# Substitutions at the interface of a minibinder with TusB

The starting design was a 63-residue minibinder that set two helices against the C-terminal region of the sulfurtransferase TusB from Gammaproteobacteria. All structures and binding outcomes described here were predicted computationally, and none was measured.

Target sequence: MLLHTVNKSAFNHSALGDCLRVAAPNDAVLLIENGVYGALNSSQDETDYSQRIKQLSANGARFYVLRADCEARGLDDSALLPAFQVTDDAGFVALAAEASATQSWY

Starting design: SLEEKRRRAWAKFAELIGRYKARFGTVVPKPEHLAIMIKFTARETGLTEEQAREVYEEVQASL

In silico complex, binder last:
Amino acid sequence: MLLHTVNKSAFNHSALGDCLRVAAPNDAVLLIENGVYGALNSSQDETDYSQRIKQLSANGARFYVLRADCEARGLDDSALLPAFQVTDDAGFVALAAEASATQSWY
Amino acid sequence: SLEEKRRRAWAKFAELIGRYKARFGTVVPKPEHLAIMIKFTARETGLTEEQAREVYEEVQASL
């Protein structure tokens, strides 16, 4: 299991798209900092990663956002795609400990 | 063997401390975070949690 972290918004950067293209079943994807915007439940075509996220989640991939980064940006849990779970620093440590390797996307 | 388990745990803790430093800016985890690191490392390596903690302390002493 790999832990992927994404810290750039999908609005201006390809980091999330690149991550989603490489992520395997049972990998974990954690959005941090401005990366949390990639979890927004939006119908905009420019950020149409929702279907790919749904596919990966159905195949066992896990998707997370850090609560602190969401709160800092005014993002409520109800604004997030269903696949995303809100986690915290302890959750990051648990994912990092479970993972065999970590890949940063920025 | 126990020696092999301890060697794998050493490598794992060295990696986890590095990831922790990159994320939190310190090599000294909060107690709650350390407990998580020990639990997962013990499970992955087949050590008891006490044995894994002993390895962690040796890694820290080597920094």
């Amino acid at each position: 299991m790999l832990l992927h972290t994404v810290n750039k918004s999908a609005f201006n950067h390809s980091a999330l798209g690149d991550c989603l293209r490489v992520a395997a079943p049972n990998d974990a994807v954690l959005l941090i900092e401005n990366g949390v915007y990639g979890a927004l439940n939006s119908s905009q075509d420019e950020t149409d990663y929702s279907q790919r996220i749904k596919q990966l989640s159905a195949n066992g991939a896990r998707f997370y956002v850090l609560r602190a980064d969401c709160e800092a940006r005014g993002l409520d849990d109800s604004a997030l795609l269903p696949a995303f779970q809100v986690t915290d620093d302890a959750g990051f440590v648990a994912l990092a400990a479970e993972a065999s390797a970590t890949q940063s996307w920025y | 063997s126990l020696e092999e388990k301890r060697r794998r745990a050493w490598a794992k803790f060295a990696e986890l401390i590095g990831r922790y430093k990159a994320r939190f800016g310190t090599v000294v985890p909060k107690p709650e975070h350390l407990a998580i690191m020990i639990k997962f490392t013990a499970r992955e390596t087949g050590l008891t949690e006490e044995q894994a903690r002993e390895v962690y302390e040796e890694v820290q002493a080597s920094l």

In binder helix 1, K12 and R19 hydrogen-bonded to the target backbone, L16, Y20 and F24 lay along a largely nonpolar helical face, and R23 formed a salt bridge with target D89. From helix 2, H33, I36, M37 and F40 covered the same target helix between D89 and E98. Below, residues numbered above 63 belong to the target, and all others to the binder. Each variant was compared with the reference, the best design up to that point, which was initially the starting design.

## The rim and the nonpolar face of the target helix

E44K replaced a helix 2 glutamate that only grazed target A97. The variant came out level in the prediction and was not retained. K44 hydrogen-bonded to the backbone of target E98, K12 exchanged A97 for A96 as a backbone partner, and R23 reached target L66, all without evident net benefit.

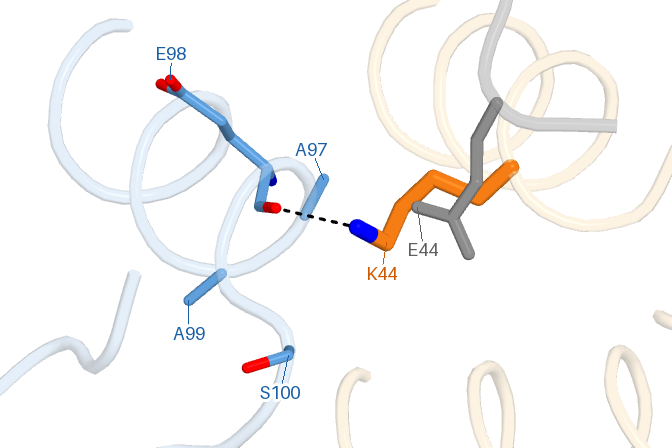
E44K beside target A97, E98, A99 and S100, with the old side chain in gray, the new one in orange and target residues in blue. Here and below, any dashes link polar atoms that lie close in one sampled model; only those that persist from model to model count as bonds in the text.

I36N put a polar amide in place of a helix 2 isoleucine that rested against target A90, V93 and A94. It was predicted to destabilize the complex severely, and the binder could not be placed reliably. These small nonpolar side chains probably offered asparagine nothing to compensate for the water it would shed.

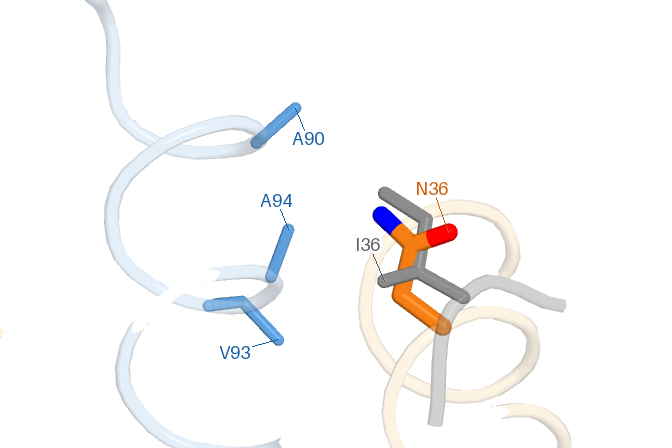
I36N with target A90, V93 and A94.

L16I moved the branch point of a helix 1 side chain that contacted target A97. The result was a predicted loss. No dependable binding geometry emerged, but branching nearer the backbone may have spoiled a close fit.

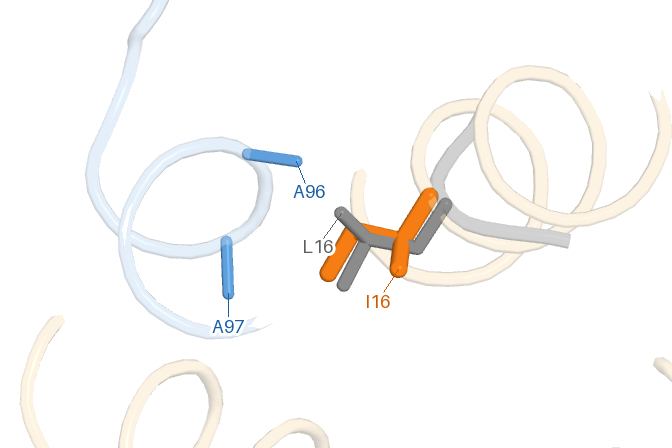
L16I with target A96 and A97.

## Helix 1 and the surface around target F92 and A97

E15N/R19W/F24R altered helix 1, where E15 had brushed target S100 and A101, R19 had bonded to the A96 backbone and touched A101 and T102, and F24 had covered D89, F92 and V93. The variant came out behind in the prediction. Its placement was uncertain, and the loss could not be assigned to any one substitution.

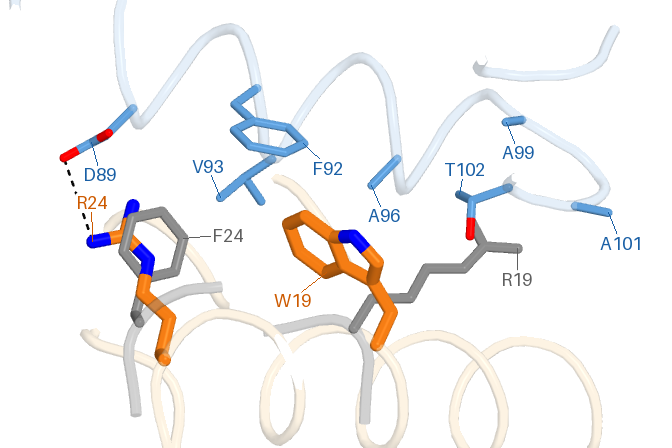
R19W/F24R with target residues including D89, F92, V93, A96 and T102.

F24K alone exchanged the ring over target D89, F92 and V93 for a flexible, charged chain. This was predicted to be highly damaging and left the binding mode unresolved. Any attraction to D89 apparently could not make up for the lost ring.

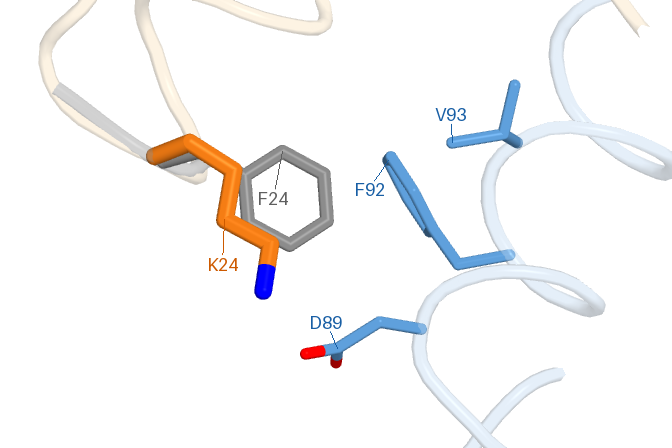
F24K, laid onto the earlier design's pose, with target D89, F92 and V93.

R19I/Y20V/F40V shortened the arginine bonded to the backbone of target A96, the tyrosine against V93, and the phenylalanine over A94, A97 and E98. The combination was predicted to stabilize the complex and became the reference. I19 met target F92, V20 made no persistent contact, and V40 retained A97 and E98. Elsewhere, E15 gained a hydrogen bond to the T102 backbone, K12 switched from the backbone of A97 to that of A96, and F24 lost contact with F92. Reduced bulk may have let the helices settle more favorably, although the individual contributions were not separated.

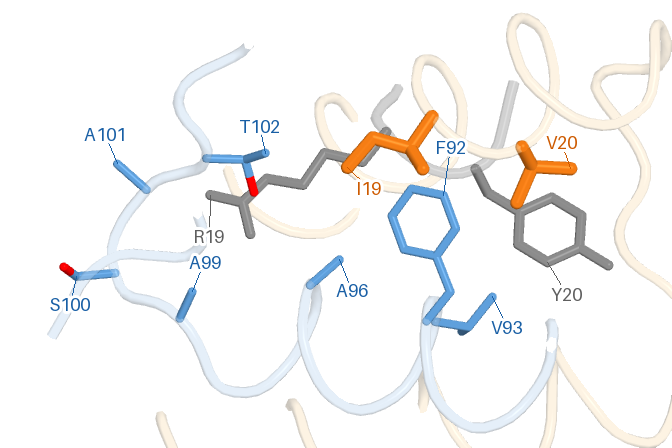
R19I/Y20V with target residues including F92, V93, A96 and T102.

L16F enlarged the leucine that now lay against target A96 and A97. A large predicted loss followed, with no trustworthy placement of the binder. Taken with L16I, this suggested that the site required leucine's shape as well as its nonpolar character.

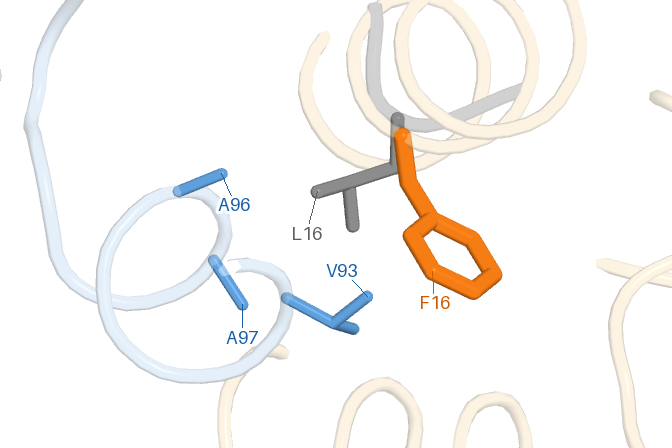
L16F, laid onto the earlier design's pose, with target V93, A96 and A97.

K12Q replaced the lysine that hydrogen-bonded to the backbone of target A96 and A99. The variant was far inferior by the score, and its contacts could not be established. Shorter and neutral, glutamine was probably a poorer partner for the carbonyls exposed at the end of the target helix.

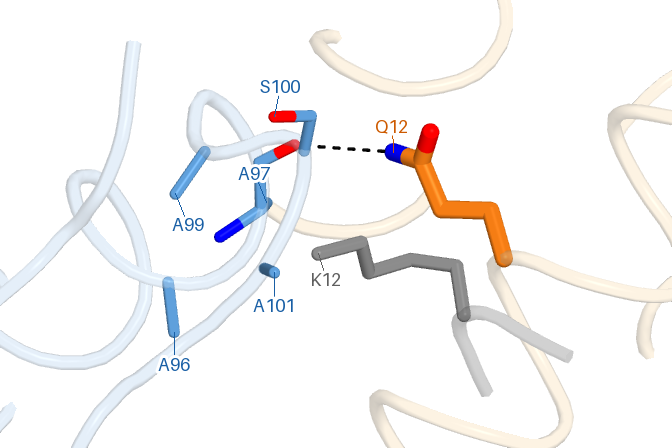
K12Q with target A96, A97, A99, S100 and A101.

## Helix 2 and the patch around target D89

E15K/H33L/V40Y changed the glutamate bonded to target T102, the histidine against D89, A90 and V93, and the valine against A97 and E98. It came out far behind in the prediction, without a well-defined complex. Charge reversal, loss of the histidine and renewed bulk at position 40 were all possible causes.

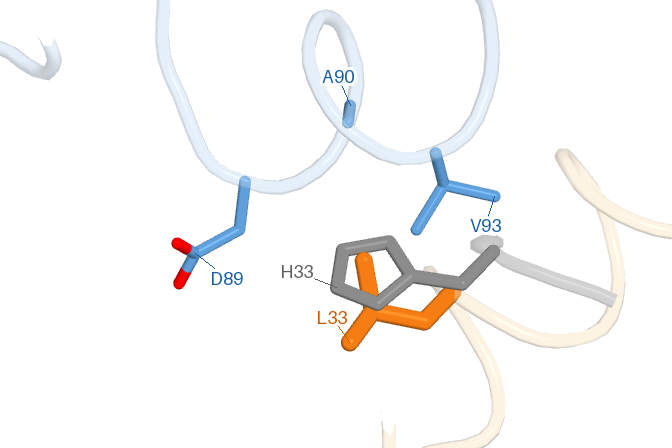
H33L with target D89, A90 and V93.

V40A trimmed the valine against target A97 and E98 to a methyl side chain. It was predicted to be advantageous and was carried into the reference. A40 still touched A97, while I19 gained contact with A96. A small residue here probably allowed the helices to approach more closely, even though it covered less of the target itself.

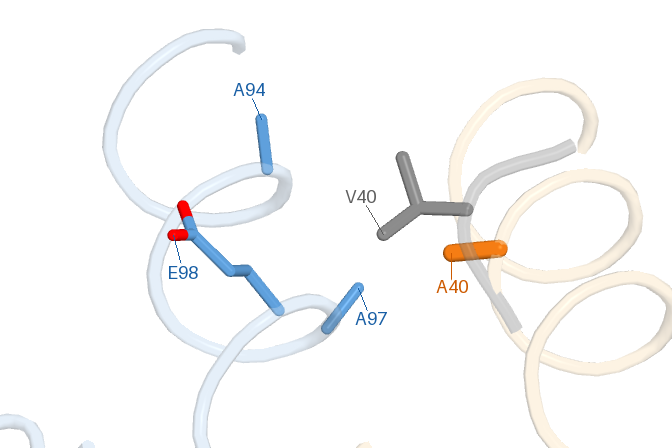
V40A with target A94, A97 and E98.

F24Y added a hydroxyl to the helix 1 ring resting on target D89. The substitution was predicted to destabilize the complex strongly. No reliable arrangement was obtained, but the hydroxyl may have been crowded or poorly solvated, consistent with a preference for a nonpolar ring.

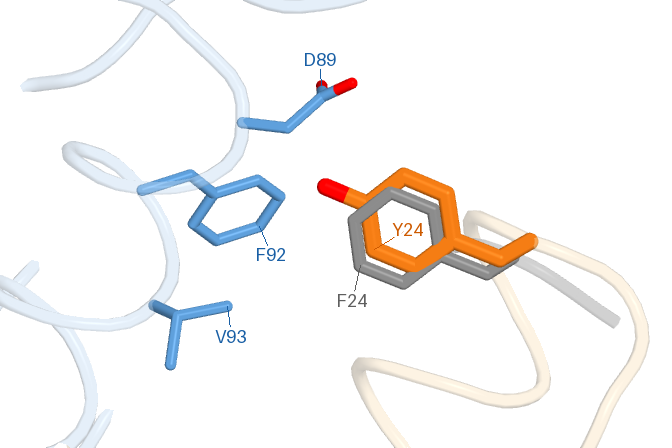
F24Y with target D89, F92 and V93.

E15N/H33L/I36T altered the glutamate bonded to target T102 and the helix 2 pair covering D89, A90, V93 and A94. The predicted loss was large, and the binding mode was uncertain. Polarity at position 36 may have contributed, as with I36N, but its effect was not isolated.

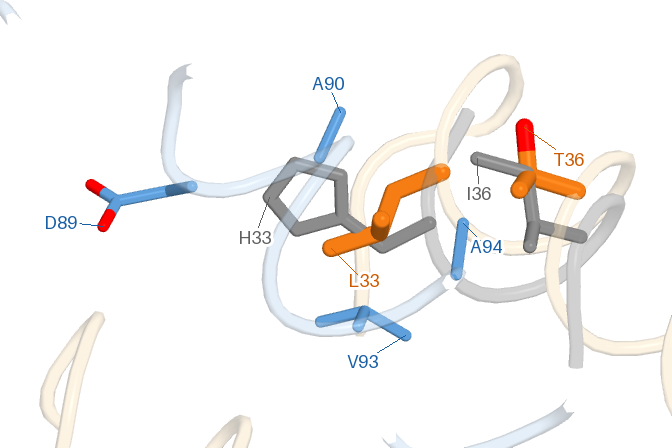
H33L/I36T with target D89, A90, V93 and A94.

H33N changed only the histidine against target D89, A90 and V93. This variant was much inferior by the score and could not be positioned with confidence. Asparagine preserved polarity but probably lacked the reach and flat surface of the imidazole ring.

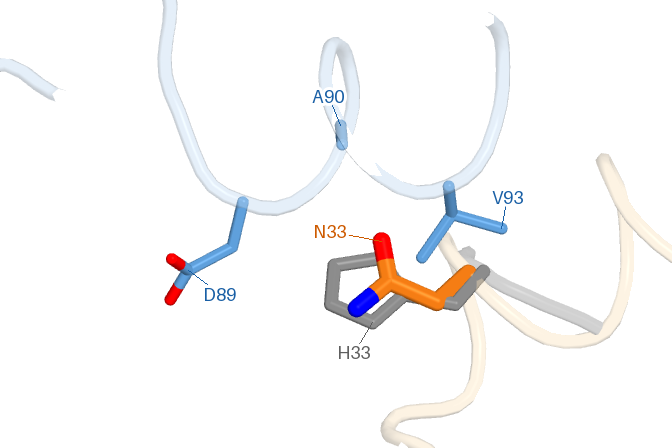
H33N with target D89, A90 and V93.

## Target E98 and the adjoining backbone

E44K was made in the reference carrying I19, V20 and A40, where E44 lightly touched target A97 and E98. Here it gave a predicted gain and joined the reference. K44 bonded to the E98 backbone and also lay against that residue, while R43 formed a salt bridge with E98 and I19 lost contact with A96. Replacing a negative charge near E98 probably helped. The contrast with the earlier neutral result may have reflected the removal of bulky F40, though positions 19 and 20 also differed.

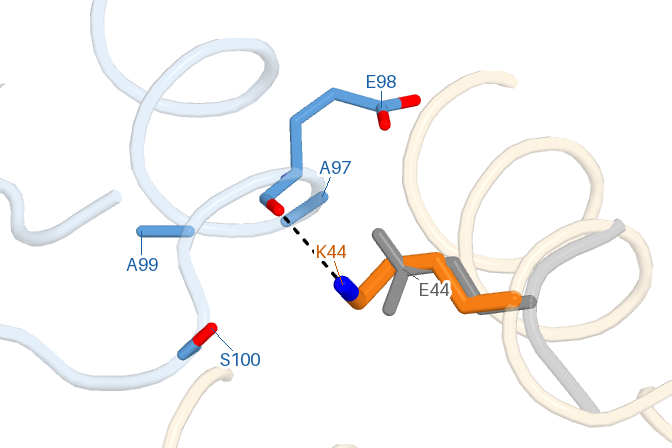
E44K with target A97, E98, A99 and S100.

E15K reversed the charge of the residue bonded to the backbone of target T102. It came out behind in the prediction. K15 only skimmed S100, I19 traded T102 for A96, K12 shifted from the A96 backbone to that of A97, and F24 touched V93. Lysine cannot accept a backbone hydrogen bond as glutamate can, which likely loosened this edge of the interface.

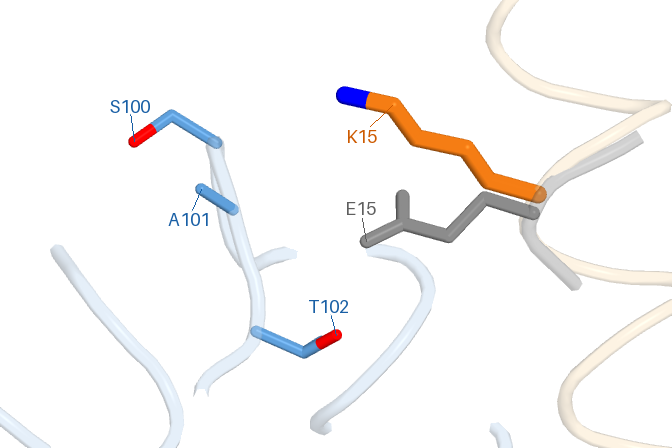
E15K with target S100, A101 and T102.

K12L/F24Y/R43Y replaced the lysine bonded to target A96 and A99, the ring against D89, and the arginine paired with E98. Together these were predicted to be severely damaging, and no clear binding geometry remained. F24Y had caused a large loss alone, so the cost of the other substitutions could not be judged.

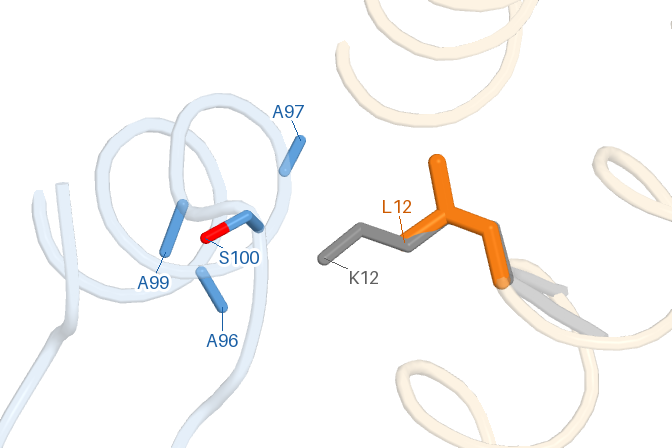
K12L with target A96, A97, A99 and S100.

## The whole interface

The best design carried R19I/Y20V/F40A/E44K. It came out far ahead of the starting design in the prediction, and its interface was modelled with confidence.

Final design: SLEEKRRRAWAKFAELIGIVKARFGTVVPKPEHLAIMIKATARKTGLTEEQAREVYEEVQASL

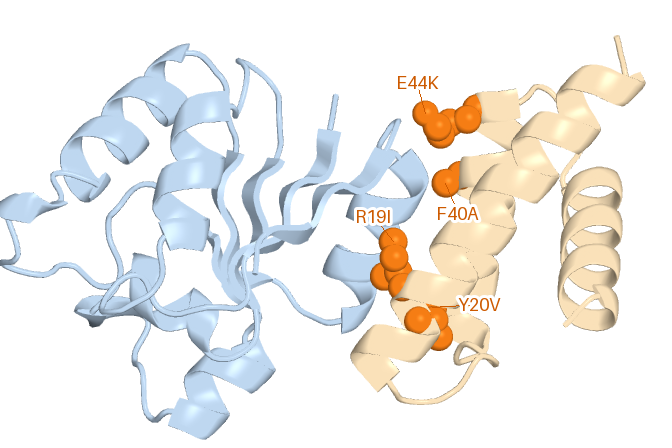
The final complex, with the target in pale blue, the binder in pale orange and side chains that differ from the start as orange spheres.

The predictions favored a closely fitted cover over the alanine-rich target helix, with leucine at binder position 16, phenylalanine at 24, histidine at 33 and isoleucine at 36. I19 and M37 added nonpolar contacts with target F92 and V93, and alanine was the best residue tried at 40. Around this core, the preferred design used K12 and E15 to engage exposed target backbone, R23 to pair with target D69 and D89, and R43 and K44 to meet target E98, although positions 19, 23, 37 and 43 were never varied alone. The predictions disfavored added polarity at 24 or 36, a different shape at 16 or 33, bulk at 40, loss of the lysine at 12, and a positive charge at 15.